# Mutations in a minibinder against a YCII-related domain-containing protein

The target was a YCII-related domain-containing protein from an unclassified Peniophora.

Target sequence: MSAGAANLTSATTPSVKHKFVVWAPDQVDALTRRLSVREAHLKGAGQLKEKGILLYGGATLTPESIAAIQPSEKKMTGSMLLYEAESIDVIREIIEKDVYYVNNVWDTGKIVIAPFVGAMPWPAN

Starting binder sequence: GERERERERERKEKEFIREMLKLMLKEAKKKKDKKFIKKFKKELKNIKKVSLDGFAIELDKLYFKYTNDDLLKAYKKLYKKILE

Folding the sequences together gives this model.
Amino acid sequence: MSAGAANLTSATTPSVKHKFVVWAPDQVDALTRRLSVREAHLKGAGQLKEKGILLYGGATLTPESIAAIQPSEKKMTGSMLLYEAESIDVIREIIEKDVYYVNNVWDTGKIVIAPFVGAMPWPAN
Amino acid sequence: GERERERERERKEKEFIREMLKLMLKEAKKKKDKKFIKKFKKELKNIKKVSLDGFAIELDKLYFKYTNDDLLKAYKKLYKKILE
């Protein structure tokens, strides 16, 4: 660390970041497309996680899936993602460039992106 | 016919899942992750009951816990070899 560079950086106001929730339902019959582009999606999501932009994520499921004893009985219906970034426009760009968006894994007309304010500490897994 | 193609696709899907679960089990053993080891051993012994959705969910969990890009490279190669 350079003391001069650190001093110049500390003289500026840190950028403010906000949280955003995304709910992205899958298009009908999306599973094959989801699997065909999955490597690229996971790699992109992993990079965003490493950068601290993607905070949490996972698949939404059918209600019947929560009674399932084995993974084979679960059925994905979409994605739910939590992001942190400076603006909603950053999140829109991330979502619209995702291979799941581009390849109609997600039902792009139904995607919800909203700013999010947490009311409690994030639960432990 | 078409039913023979569907059965062939199902066989290829199970082969793909099996090969990926073998690699996922190897990663879990390398990380000494007892929960994943137990789960993947059970799924390999009962492969007929492992769906593509279920497999995908478990791959996500493993990948985001350890972020192993070599596993994703293997996924891409196996997908092309078996399913394309």
């Amino acid at each position: 660390m350079s003391a001069g560079a650190a001093n110049l950086t500390s003289a500026t106001t840190p950028s403010v970041k906000h949280k955003f929730v995304v709910w992205a339902p899958d298009q009908v019959d999306a599973l094959t497309r989801r699997l065909s582009v999955r490597e690229a999606h996971l790699k992109g999501a992993g990079q965003l996680k490493e950068k601290g932009i993607l905070l949490y994520g996972g698949a939404t499921l059918t209600p019947e899936s929560i009674a399932a004893i084995q993974p084979s009985e679960k059925k994905m219906t979409g994605s739910m993602l939590l992001y942190e970034a400076e603006s909603i426009d950053v999140i829109r760009e991330i979502i619209e460039k995702d291979v799941y968006y581009v390849n109609n894994v997600w039902d792009t007309g139904k995607i919800v992106i909203a700013p999010f304010v947490g009311a409690m500490p994030w639960p432990a897994n | 016919g078409e039913r023979e193609r569907e059965r062939e696709r199902e066989r290829k899907e199970k082969e793909f899942i099996r090969e990926m679960l073998k690699l996922m089990l190897k990663e879990a053993k390398k990380k000494k992750d007892k929960k994943f080891i137990k789960k993947f051993k059970k799924e390999l012994k009962n492969i007929k009951k492992v769906s593509l959705d279920g497999f995908a969910i478990e791959l996500d969990k493993l990948y985001f816990k350890y972020t192993n890009d070599d596993l994703l490279k293997a996924y891409k190669k196996l997908y092309k070899k078996i399913l394309e």

All structures and outcomes described here were predicted by computation, and none was measured.

## The third helix and its flanking loops

The first mutant was Gly54Ser/Phe64Met, and its predicted consequence was improved binding. In the binder's third helix, Gly54 had only grazed target Pro71 and Lys74, whereas serine packed against Pro71. Phe64 had rested on target Leu42 and Ala45; methionine kept Ala45 and reached target Lys49, adding a backbone hydrogen bond. Either new contact could have helped. This mutant became the parent, the design on which further mutations were made.

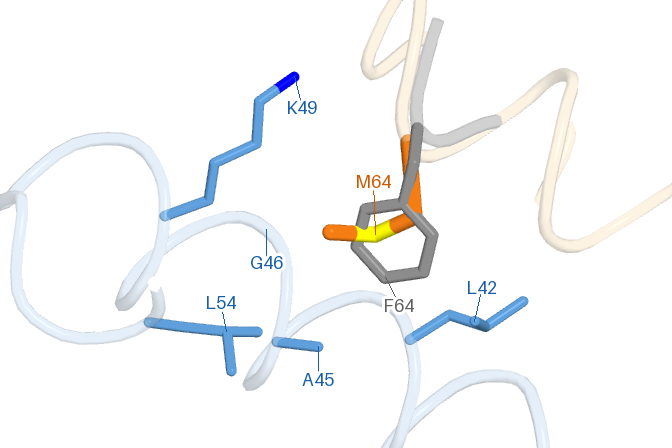
Phe64Met beside target Leu42, Ala45 and Lys49, with the old side chain gray, the new one orange and target residues blue. The close-ups each come from a single predicted structure, whose polar contacts are dashed; the discussion ignores those that don't recur across predictions.

The Ala56Ser/Thr67Leu/Ile82Phe mutant was expected to show stronger binding than the parent. Like alanine, Ser56 packed against target Met76 and hydrogen-bonded through its backbone to target Arg38. Binder position 82 made no lasting contact with either side chain. The clearest gain lay in the loop after the third helix, where Thr67 had held no steady contact and leucine lay against target Glu50, perhaps on its aliphatic stem. All three mutations were carried forward as the new parent.

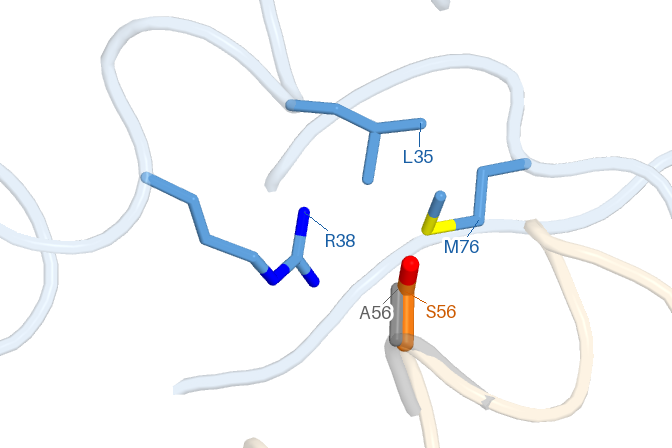
Ala56Ser with target Leu35, Arg38 and Met76.

Modelling placed Lys49His/Lys76Gln below the parent, and it was set aside. In the loop before the third helix, His49 preserved the packing on target Gln70 and the backbone pairing with target Ser72. In the fourth helix, Gln76 still touched target Glu39. The contacts did not explain the decline, although losing a positive charge beside that glutamate may have mattered.

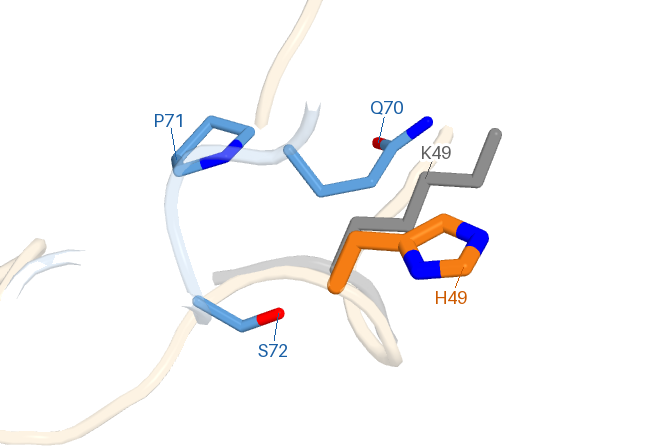
Lys49His with target Gln70, Pro71 and Ser72.

In essence, Ser56Lys/Ile57Val sharply reduced predicted binding, and no reliable complex could be modelled. Both original residues had packed against target Met76. A long, cationic lysine may have fitted poorly beside target Arg38, while valine offered less hydrophobic surface than isoleucine. The parent was retained.

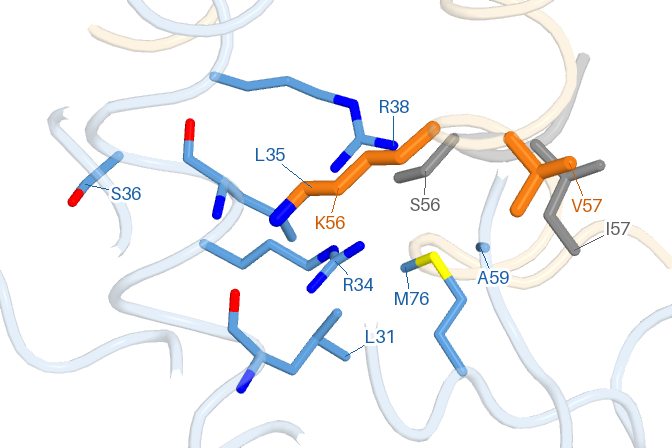
Ser56Lys/Ile57Val laid onto the parent's pose, near target Leu35, Arg38 and Met76.

Glu43Leu/Lys49Ser/Ser56Ala left predicted binding about as it was, and was not adopted. Binder position 43, in the second helix, had no steady contact before or after. Ser49 lost target Gln70 but kept the backbone pairing with target Ser72. Ala56 retained serine's contacts and also packed against target Arg38, suggesting that the hydroxyl was dispensable.

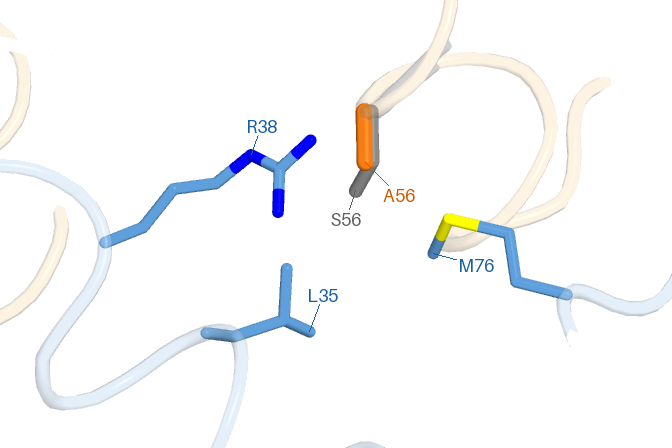
Ser56Ala with target Leu35, Arg38 and Met76.

## Contacts around target Arg38 and Met76

The Asp60Glu/Tyr75Val mutant was predicted to bind far less strongly. Binder Asp60 had formed a salt bridge with target Arg38; the longer glutamate paired with target Arg34 instead and touched Leu42. Tyr75, in the fourth helix, had packed against Arg38 and hydrogen-bonded to the backbone of target Leu35, whereas valine only rested on target Glu39. Binder Ser56 also lost its bond to Arg38, so the network around that arginine appeared to have come apart.

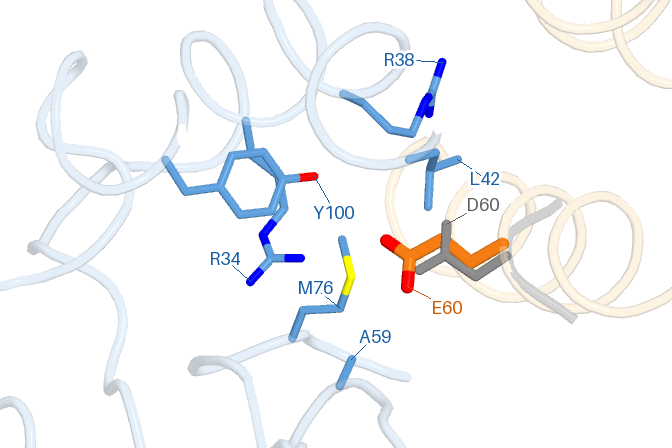
Asp60Glu with target Arg34, Arg38 and Leu42.

For Asp53Ser/Tyr63Arg, the computed consequence was much worse binding, with no dependable pose. In the parent, Asp53 nestled among target Leu31, Lys74, Lys75 and Met76 and hydrogen-bonded to the Met76 backbone. Serine lacked its reach and charge, while arginine replaced an aromatic ring that had covered hydrophobic target Leu42. Either loss could have been responsible.

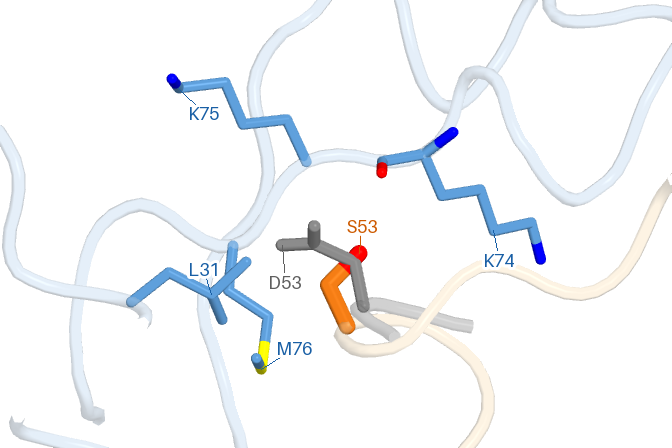
Asp53Ser laid onto the parent's pose, among target Leu31, Lys74, Lys75 and Met76.

## The edges of the interface

Ser54Ala/Leu67Glu was expected to show weaker binding than the parent. Alanine gave up serine's contact with target Pro71. Binder Glu67 gained a salt bridge with target Lys49 but also lay against target Glu50, where repulsion between like charges may have offset that gain.

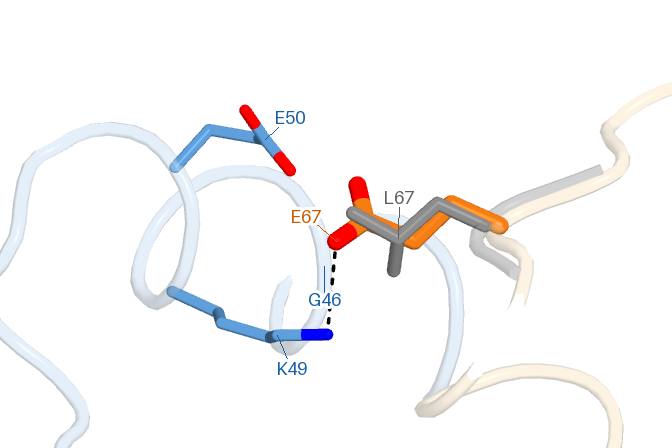
Leu67Glu with target Gly46, Lys49 and Glu50.

Ser54Gly/Leu67Gly likewise fell below the parent in the predictions. Gly54 merely brushed target Lys74, and Gly67 no longer reached target Glu50. The Pro71 and Glu50 contacts thus seemed useful, although their contributions could not be separated, and glycine's flexibility may have added a cost. Ser54 and Leu67 were kept.

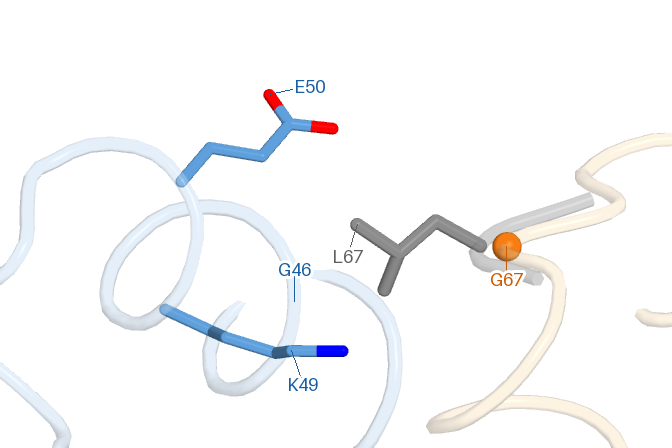
Leu67Gly with target Gly46, Lys49 and Glu50.

## The central helix face and its neighbors

Put simply, Asp53Ile/Asp60Trp/Met64Tyr greatly reduced modelled binding and yielded no trustworthy complex. Hydrophobic residues replaced the two aspartates that had engaged the target's Met76 backbone and Arg38, and neither could reproduce those polar interactions. Tyrosine also put a rigid ring where methionine had lain along target Ala45, Gly46 and Lys49.

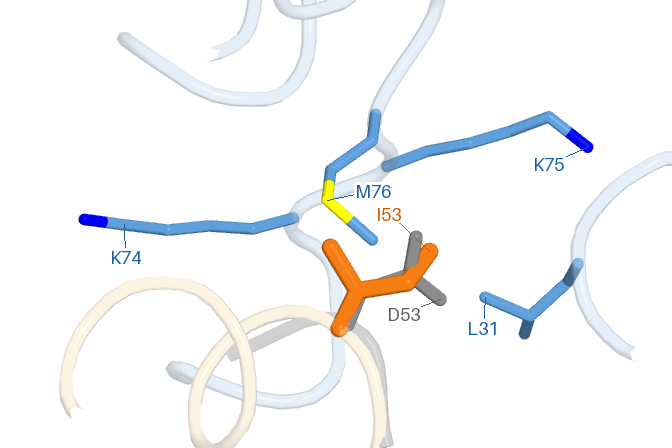
Asp53Ile laid onto the parent's pose, among target Leu31, Lys74, Lys75 and Met76.

Ser56Arg/Tyr75Lys severely weakened predicted binding, again without a reliable pose. Both original residues had contacted target Arg38, so the mutations would have brought positive charge to either side of it. Lysine also removed the ring and hydroxyl with which Tyr75 had engaged Arg38 and the target Leu35 backbone.

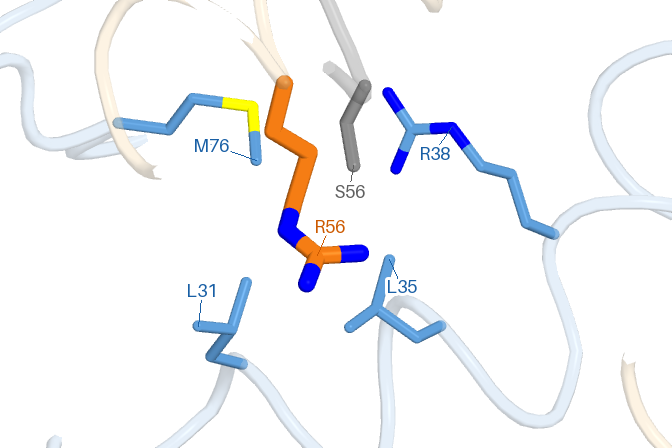
Ser56Arg laid onto the parent's pose, near target Leu31, Leu35, Arg38 and Met76.

Ser51Lys/Met64Trp probably bound far less strongly, according to the prediction. Binder loop residue Ser51 had packed against target Ser72, whereas lysine scarcely reached target Glu73. Tryptophan extended methionine's packing to target Leu42 and Leu54 but lost the backbone hydrogen bond to target Lys49. Binder Leu59, Leu67 and Asp69 lost their respective contacts with target Leu42, Glu50 and Lys43, suggesting that the bulky ring may have displaced its neighbors.

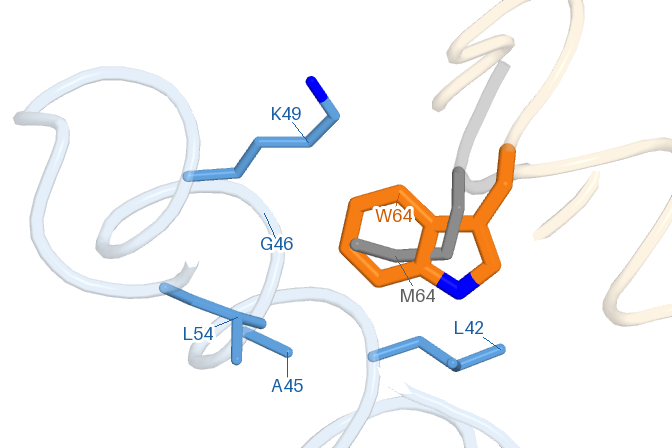
Met64Trp with target Leu42, Ala45, Gly46, Lys49 and Leu54.

With Asp53Tyr/Ser56Lys, predicted binding worsened greatly, and the binder could not be placed with confidence. Two compact residues against target Met76 had become large ones. Crowding was a plausible cause, as were the lost carboxylate near target Lys74 and Lys75 and the added positive charge near Arg38.

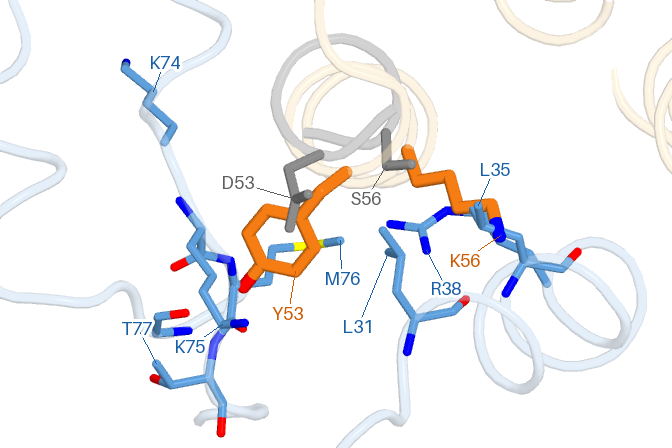
Asp53Tyr/Ser56Lys laid onto the parent's pose, near target Arg38, Lys74, Lys75 and Met76.

The Asp53Glu/Tyr75Thr mutant was expected to show much weaker binding. Glutamate preserved the charge and most of the packing, but lost target Lys74 and the hydrogen bond to the Met76 backbone, suggesting that length mattered here. Thr75 hydrogen-bonded to target Glu39 in place of tyrosine's contacts with Leu35 and Arg38. Binder Ser56 also lost its hold on target Arg38 and Met76.

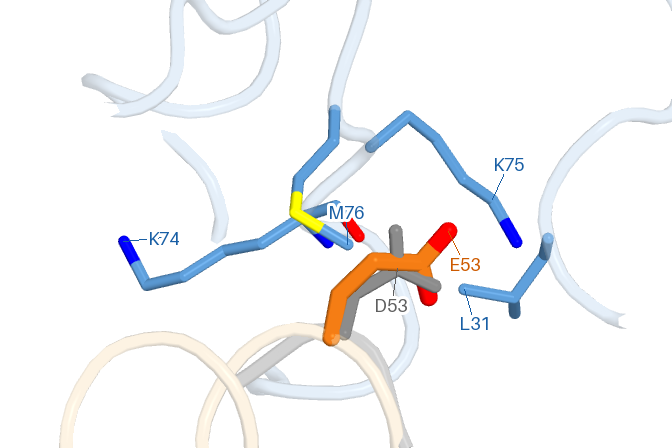
Asp53Glu with target Leu31, Lys74, Lys75 and Met76.

## The target helix from Leu31 to Leu42

Evaluation of the modelled complex placed Ser56Phe/Tyr79Ala below the parent. Phenylalanine packed against target Leu31, Leu35, Arg38 and Met76, but lost the backbone hydrogen bond to Arg38. In the fourth helix, Tyr79 had covered target Leu35 and Ser36, while alanine hardly reached Leu35. Binder Phe82 now touched that leucine, yet the added packing apparently did not compensate.

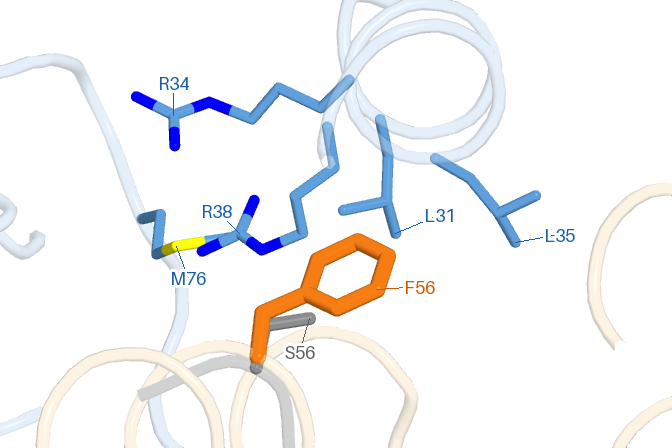
Ser56Phe with target Leu31, Leu35, Arg38 and Met76.

The net effect of Ser56Glu/Leu67Asp was a large reduction in predicted binding. Glu56 kept serine's contacts, added packing on target Leu35 and formed salt bridges with target Arg34 and Arg38. Asp67, however, exchanged leucine's packing for a like charge near target Glu50. That repulsion, or the cost of partly burying Glu56, may have outweighed the salt bridges. The parent remained unchanged.

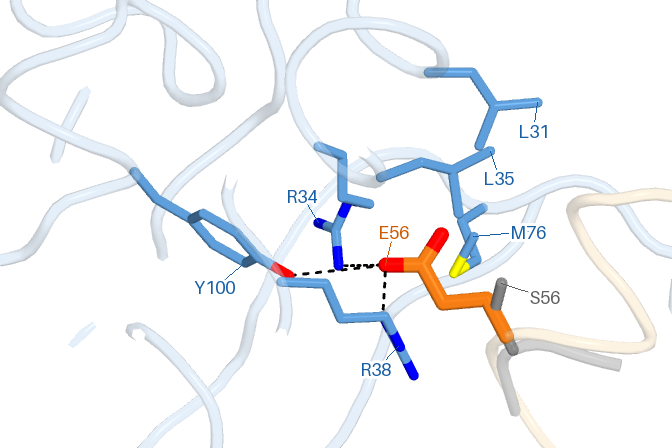
Ser56Glu with target Arg34, Leu35, Arg38 and Met76.

Lys49Leu/Leu59Ala strengthened predicted binding and was adopted. Binder Leu49 kept lysine's contacts with target Gln70 and Ser72. Ala59 gave up leucine's packing on target Leu42 and only skimmed Arg38. Elsewhere, binder Leu72 gained target Glu39, while Ser56 lost its backbone bond to Arg38. These contacts offered no clear explanation for the improvement.

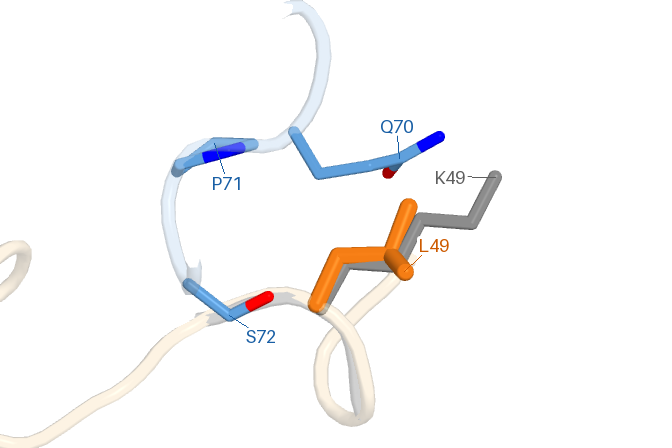
Lys49Leu with target Gln70, Pro71 and Ser72.

## The resulting interface

The best design overall carried Lys49Leu/Gly54Ser/Ala56Ser/Leu59Ala/Phe64Met/Thr67Leu/Ile82Phe. It was predicted to bind far better than the starting design, through a confidently modelled interface.

Final binder sequence: GERERERERERKEKEFIREMLKLMLKEAKKKKDKKFIKKFKKELKNIKLVSLDSFSIEADKLYMKYLNDDLLKAYKKLYKKFLE

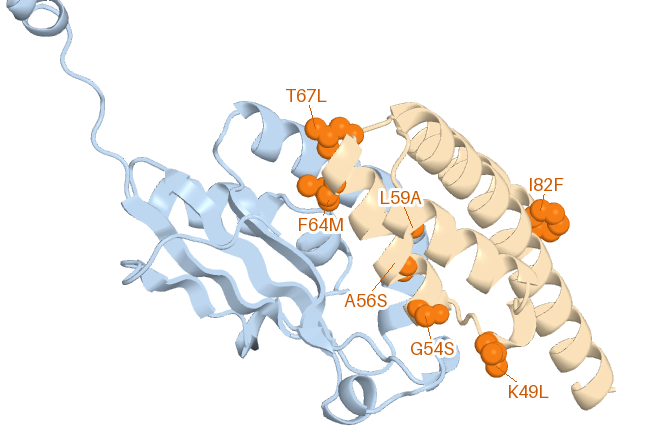
The final complex, with the target pale blue, the binder pale orange and side chains that differ from the start shown as orange spheres.

Because mutations were always combined, the preferences at single positions remained inferences. The predictions favored three polar anchors on the binder: Asp53 against the target Met76 backbone, Asp60 paired with target Arg38, and Tyr75 reaching the target Leu35 backbone. Every mutant that replaced one of them fared far worse, even when glutamate stood in for aspartate.

Around these anchors, the favored designs covered target Leu35 with binder Leu52 and Tyr79, target Met76 with Ile57, and target Leu42 with Tyr63 and Leu72. They had serine or alanine at binder position 56, alanine at 59, a flexible methionine at 64 and lysine at 76 beside target Glu39. At the edges, binder Ser51, Ser54 and Leu67 met target Ser72, Pro71 and Glu50, respectively. Binder position 49 kept its backbone pairing with Ser72 whichever side chain was tried, with leucine in the best design.

The predictions argued against large or charged residues at binder position 56, bulky rings at 64, acids at 67 and added positive charge near target Arg38. Extra packing or salt bridges did not by themselves secure better predicted binding, particularly when an existing hydrogen bond was lost.